Mutational analysis of a minibinder against the PH domain of Rho GTPase-activating protein 9

The target is the pleckstrin homology (PH) domain of human Rho GTPase-activating protein 9. The site centres on a loop rich in lysine and arginine, bordered by strand residues and a short helix. The binder is an 80-residue miniprotein. All structures and effects on binding described here are computed predictions, not laboratory measurements.

Target sequence: EVEKSGLLNMTKIAQGGRKLRKNWGPSWVVLTGNSLVFYREPPPTAPSSGWGPAGSRPESSVDLRGAALAHGRHLSSRRNVLHIRTIPGHEFLLQSDHETELRAWHRALRTVIE

Starting binder sequence: MLTIKEILRRLHFILDEFNELVNEVKDEAKKEGSEELKELYRILDSIDERLFEEQEYLLEKFGYTDTSVGNIYYKGDYDE

Computed backbone of the complex, before any changes:
């Protein structure tokens, strides 16, 4: 069951506690259950009624159970940034140029994580 | 006095801005389909990776960590 999906800018900043070089890029992000799933491309059209792009494999996914969520203003010069750190130590930033969209993502993520 | 910590903090900020430039060139190269921009991107990306590695080395050499040198990336509500 998809709770929210949409296009965001994303970069990983740590994997298993190890710092990573930022590499910002667009990602089609799907929040489903307690998972956040990342796809490289948005769907070509919007006929998909459920999951991510038809016939596409997710680029990665993370388990949000026990994760920490915060504003990412101290971790990036970009505006409207969220920081997520998962229990295994995977950390990433989500960003949108649209403040209202990121605030909606913040609320959806808080609901799942809390 | 300009301390090692302050130098490393300022370097961190400069390199974050360089990383942003690299991302912008990547996006522009994709949008325009320009082979010249793609080549420029490849060069800048290689430079950015090397700078990241050297910054990590500098932090370790002088006894700093990410949190001590600043994961504060500009316009900091934190730095004001």

The target loop runs from G17 to W24. In the starting model, the binder's first helix lies against it, with D16 and N19 meeting target K22, E20 reaching target W24 and R78, and N23 resting on target W24. From the second helix, D45, D48 and E49 form salt bridges with target R21, while F52 lies across target K19, L20 and R21. Binder E56 and D66 both pair with target K19. Each variant is built from, and compared with, the best design so far, termed the working design.

(1) N19R+D45W gives a large predicted loss. In the starting design, binder N19 hydrogen-bonds to the backbone of target K22, and binder D45 pairs with target R21. The variant has no reliable bound arrangement. Adding a positive charge beside a lysine while replacing an arginine's acidic partner with a bulky ring plausibly opposes binding, although the two effects cannot be separated.

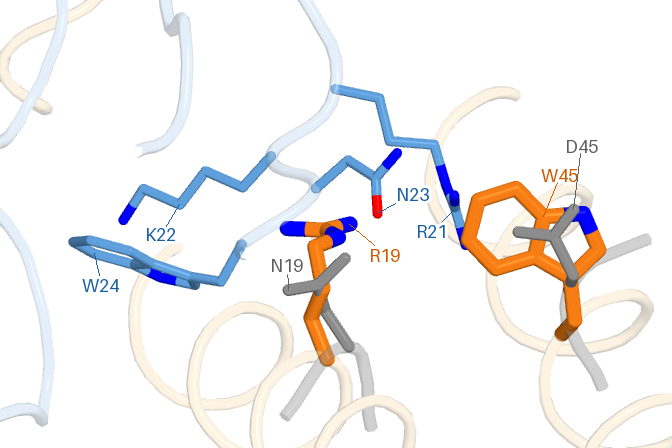
N19R+D45W beside target R21, K22, N23 and W24, with old side chains in gray, new ones in orange and target residues in blue. Only one of the repeated predictions is pictured each time, with dashes for its possible hydrogen bonds; the text follows the consensus of the predictions, so the two can differ.

(2) N19D+E20K is expected to reduce affinity sharply. The binder can no longer be placed with confidence. Besides altering the N19 contact with target K22, the pair reverses the charge of binder E20, which hydrogen-bonds to target W24 and forms a salt bridge with target R78. Repulsion from that arginine is a reasonable explanation, but N19D may also contribute.

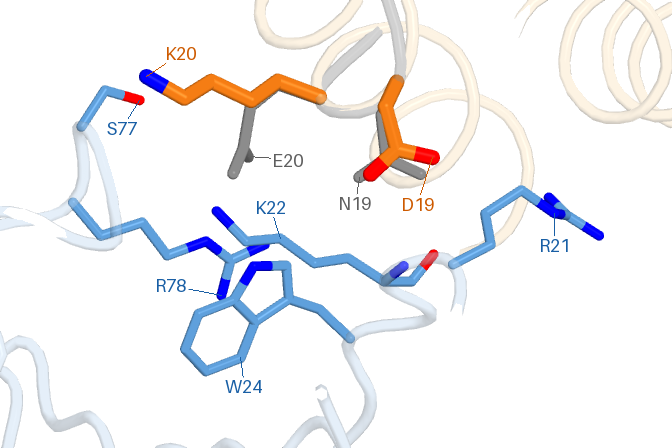
N19D+E20K, laid onto the earlier pose, with target R21, K22, W24, S77 and R78.

(3) With D48S+G76A, predicted binding is reduced. Serine in the second helix still touches and hydrogen-bonds to target R21, but cannot form the aspartate's salt bridge. Binder loop position 76 makes no persistent contact in either form. The binder shifts, gaining hydrogen bonds from D16 to target S77 while losing contacts from N23 and K26 to target W24. The missing charge may loosen the hold on R21, though an indirect effect of G76A remains possible.

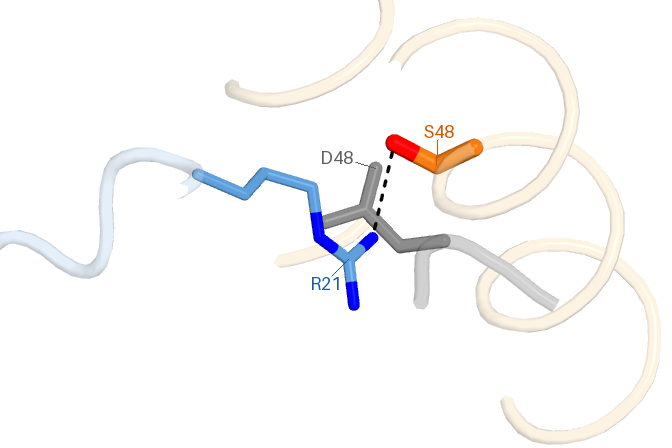
D48S and target R21.

(4) N23Y yields a predicted gain. The asparagine in the first helix only rests against target W24, whereas tyrosine packs against both target N23 and W24, hydrogen-bonding to the former and to the backbone of the latter. A large ring with a polar tip appears well suited to this partly aromatic, partly polar patch. Binder K26 gives up its hydrogen bonds to the same two residues, while binder H12, Q55 and the backbone of D66 gain hydrogen bonds to target K19. This variant becomes the working design.

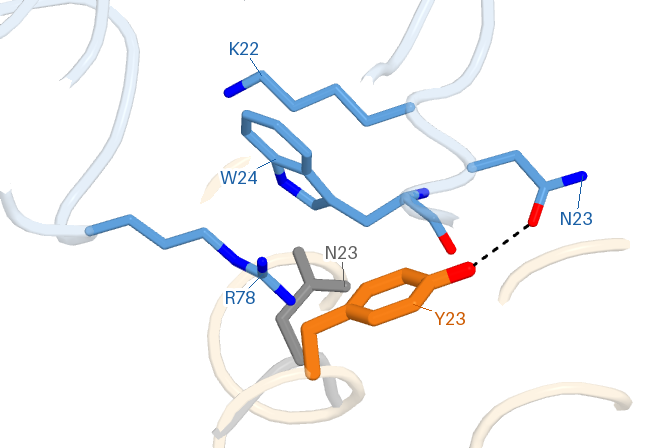
N23Y with target K22, N23, W24 and R78, the old binder laid onto the new pose.

(5) D48P scores far below the working design. The salt bridge from binder D48 to target R21 is removed, and no dependable complex emerges. Proline lacks both the charge and the backbone NH needed for helical hydrogen bonding, so it probably also distorts the helix that presents the neighbouring contacts.

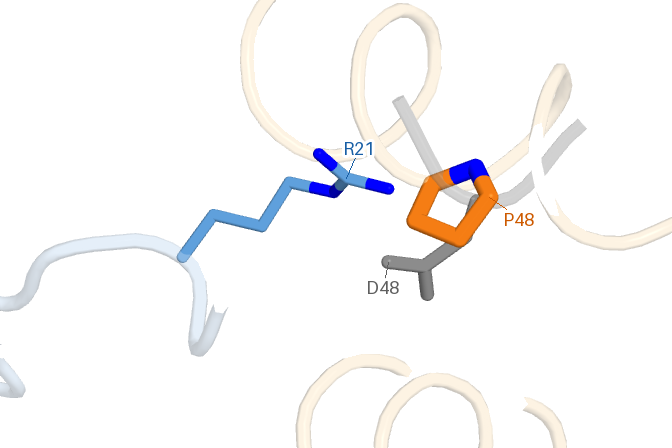
D48P, laid onto the earlier pose, beside target R21.

(6) D45W+D48R is expected to be a much weaker binder. Both binder aspartates pair with target R21, and without them the binding mode is uncertain. A bulky ring and a like charge now stand where the arginine had two acidic partners, which presumably makes its approach unfavorable.

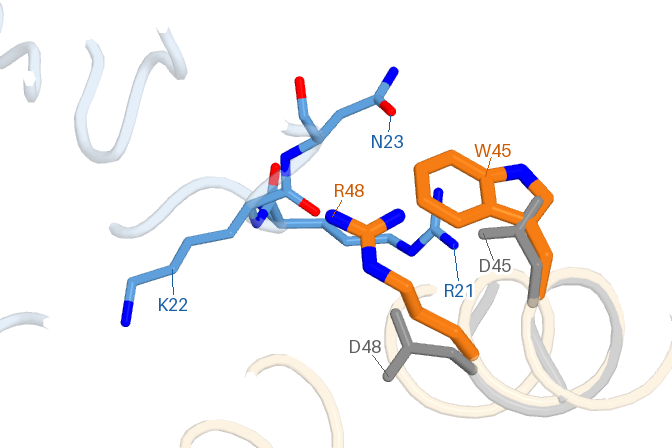
D45W+D48R, laid onto the earlier pose, with target R21, K22 and N23.

(7) For D66E, the predicted loss is large. In the binder's first strand, D66 packs against target K19, forms a salt bridge with it and shares a backbone-to-backbone hydrogen bond. Glutamate keeps the packing and the salt bridge but loses the backbone bond. Binder S68 also leaves target I13, while binder V69 comes to rest on target L75. The result suggests that the strand's alignment matters, and that conserving charge does not guarantee it.

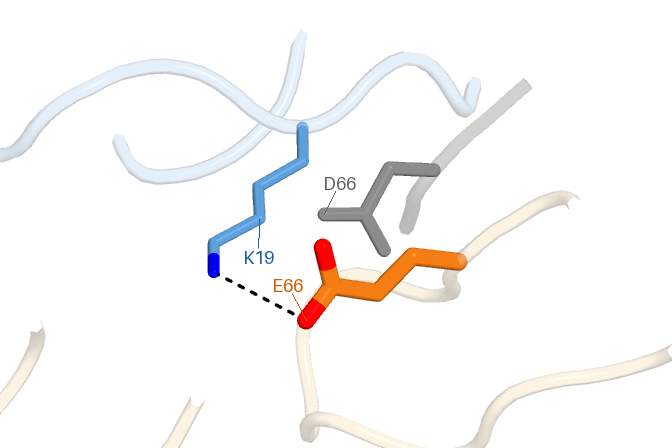
D66E and target K19.

(8) Y23Q+D45N scores below the working design. Glutamine preserves the packing on target N23 and W24 and the hydrogen bond to the W24 backbone, but not the tyrosine's hydrogen bond to target N23. At binder position 45, a neutral hydrogen bond replaces the salt bridge to target R21. Binder E49 also loses its packing on that arginine. Either the smaller side chain at 23 or the missing charge at 45 could account for the decline.

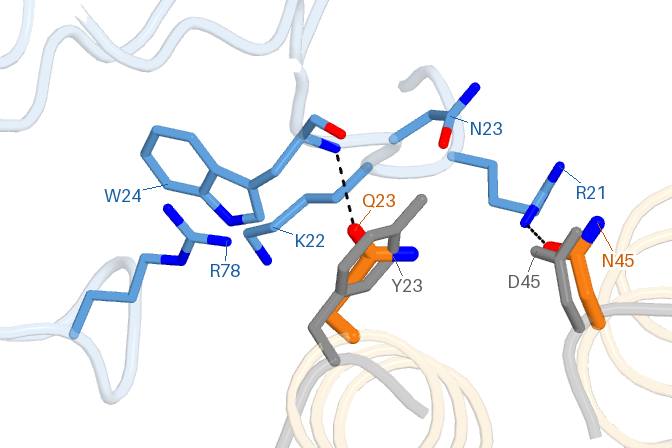
Y23Q+D45N with target R21, K22, N23, W24 and R78.

(9) Predicted binding is greatly reduced by D16K+D45G. The pair removes a salt bridge from each binder helix, to target K22 and R21 respectively, and leaves no credible docked structure. Lysine may repel target K22, and glycine tends to destabilize helices, so either mutation could be responsible.

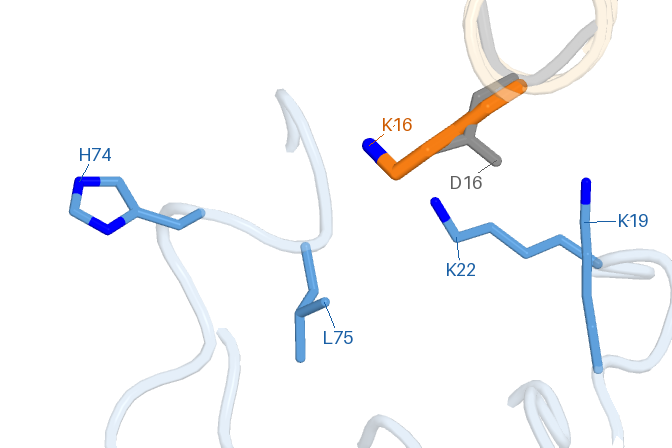
D16K, laid onto the earlier pose, with target K19, K22, H74 and L75.

(10) N19K+E49R produces a severe predicted loss. In the working design, binder N19 bonds to the backbone of target K22 and binder E49 lies against target R21. The variant cannot be reliably positioned, consistent with repulsion between two added positive charges and an already basic loop.

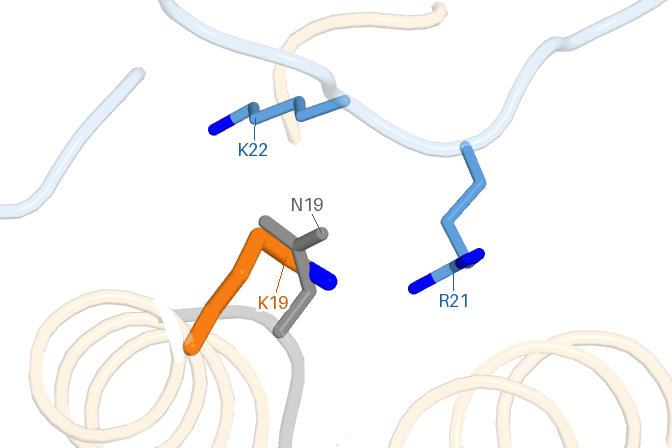
N19K beside target R21 and K22.

(11) F52N is expected to reduce affinity drastically. The phenylalanine in the second helix covers target K19, L20 and R21, and with asparagine no well-defined complex remains. Lysine and arginine have hydrocarbon stems, which together with the leucine offer a nonpolar surface that a small amide probably cannot cover.

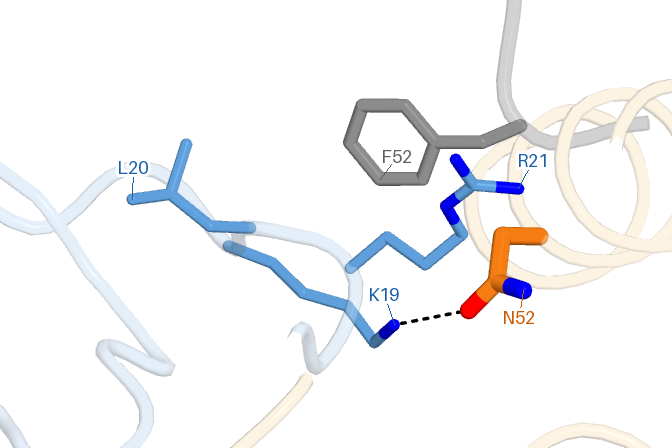
F52N with target K19, L20 and R21.

(12) With E20D+S46K, predicted binding is improved. At this stage binder E20 forms a salt bridge with target K22 and a hydrogen bond with target S77, and the shorter aspartate only grazes these residues. Binder position 46, in the second helix, has no lasting target contact as either serine or lysine. The contacts therefore do not explain the gain, and neither mutation can be credited alone. Both enter the working design.

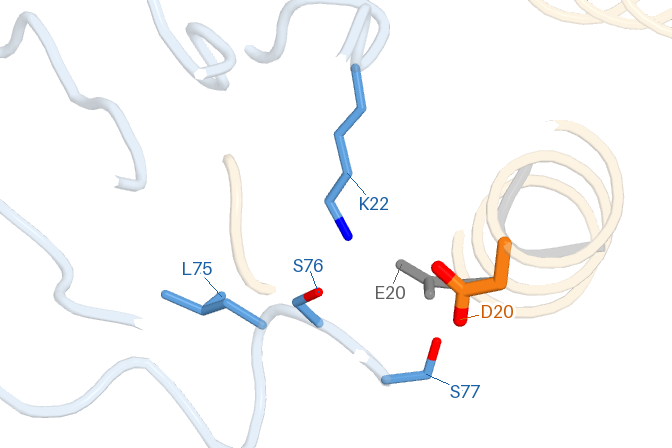
E20D with target K22, L75, S76 and S77.

(13) L8F+D66M is expected to enhance affinity. Methionine gives up the salt bridge to target K19 but keeps the packing and the backbone hydrogen bond. Binder position 8, in the first helix, makes no sustained contact before or after. Elsewhere, binder D20 gains a hydrogen bond to target S77 and binder E56 a salt bridge to target R18. Taken with D66E, this suggests that backbone pairing matters more than charge at position 66, although L8F may share in the gain. Both mutations are carried forward.

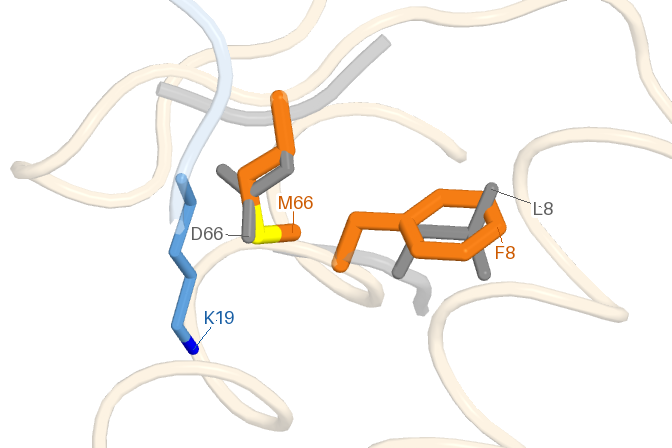
L8F+D66M, with target K19.

(14) F52R scores far below the working design. The binder loses the ring that spans target K19, L20 and R21, and its placement becomes unreliable. Arginine is large enough to reach this surface, but it brings a positive charge between two basic residues and is likely a poor substitute for nonpolar packing.

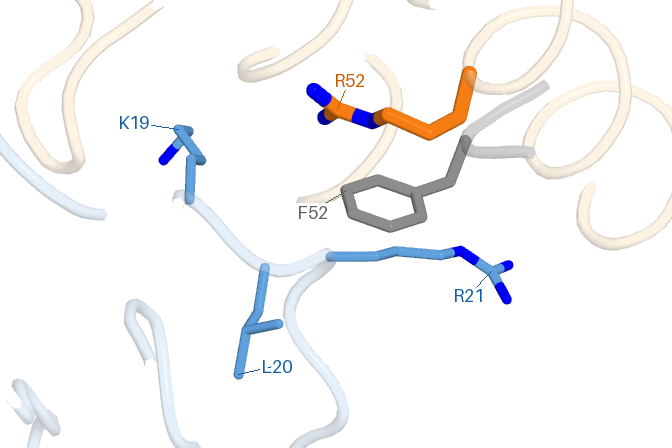
F52R with target K19, L20 and R21.

(15) F52K brings a large predicted loss. Again the binder finds no convincing position once the phenylalanine leaves target K19, L20 and R21. Since neutral asparagine also fares badly, repulsion cannot be the whole explanation, and loss of the broad hydrophobic ring is the likely common cause.

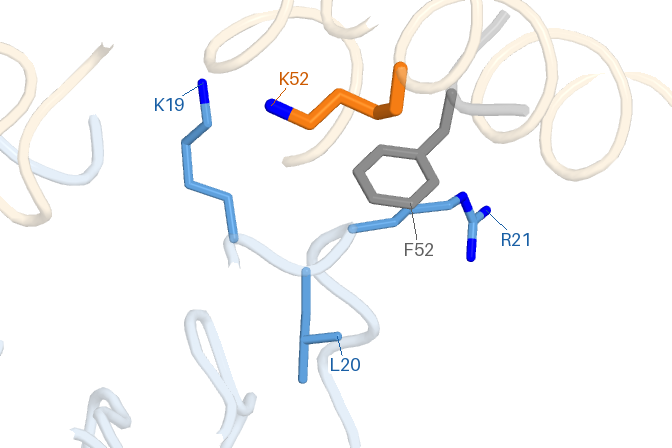
F52K with target K19, L20 and R21.

(16) E56L is expected to be a far weaker binder. Glutamate in the second helix pairs with target R18, whereas leucine makes no stable target contact. Binder H12 also loses its contacts with target K19, and binder Y23 its hydrogen bond to the backbone of target W24, while binder V69 gains packing on target L75. The salt bridge may thus help to seat the binder along the whole loop.

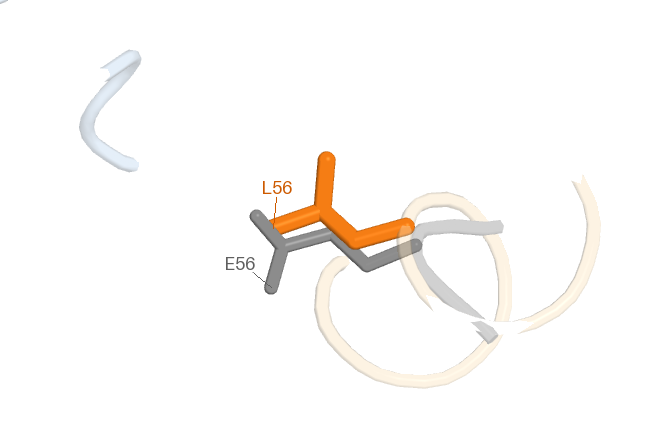
E56L, with the old binder laid onto the new pose.

The best design overall is variant 13, which carries L8F+E20D+N23Y+S46K+D66M. It scores far above the starting design, and its interface is predicted with confidence.

Final binder sequence: MLTIKEIFRRLHFILDEFNDLVYEVKDEAKKEGSEELKELYRILDKIDERLFEEQEYLLEKFGYTMTSVGNIYYKGDYDE

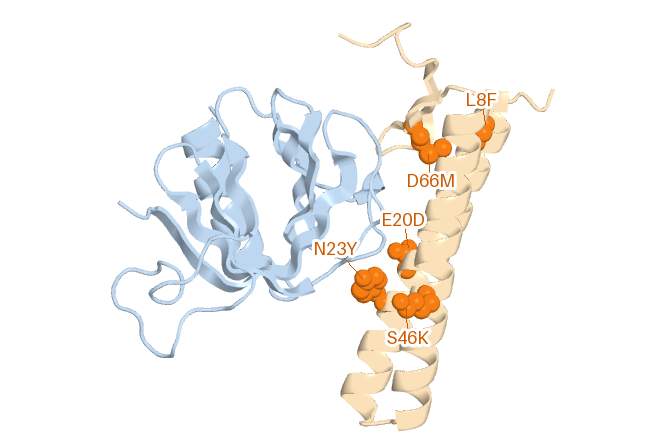
The final complex, with the target in pale blue, the binder in pale orange and side chains that differ from the start as orange spheres.

The predictions favor a binder that meets this basic loop with acidic side chains and well-placed aromatic rings. Single mutations support phenylalanine at binder position 52 over target K19, L20 and R21, tyrosine at 23 against target N23 and W24, and glutamate at 56 facing target R18. Position 66 appears to need a residue that packs on target K19 while preserving the backbone hydrogen bond, as methionine and aspartate do. The models also favor keeping binder D45 and D48 at target R21, with E49 alongside, and binder D16 and N19 at target K22, although this evidence comes mostly from paired mutations. They disfavor positive charges directed at the loop, removal of the acids around target R21, proline at binder position 48, glutamate at 66, and polar or charged replacements for F52.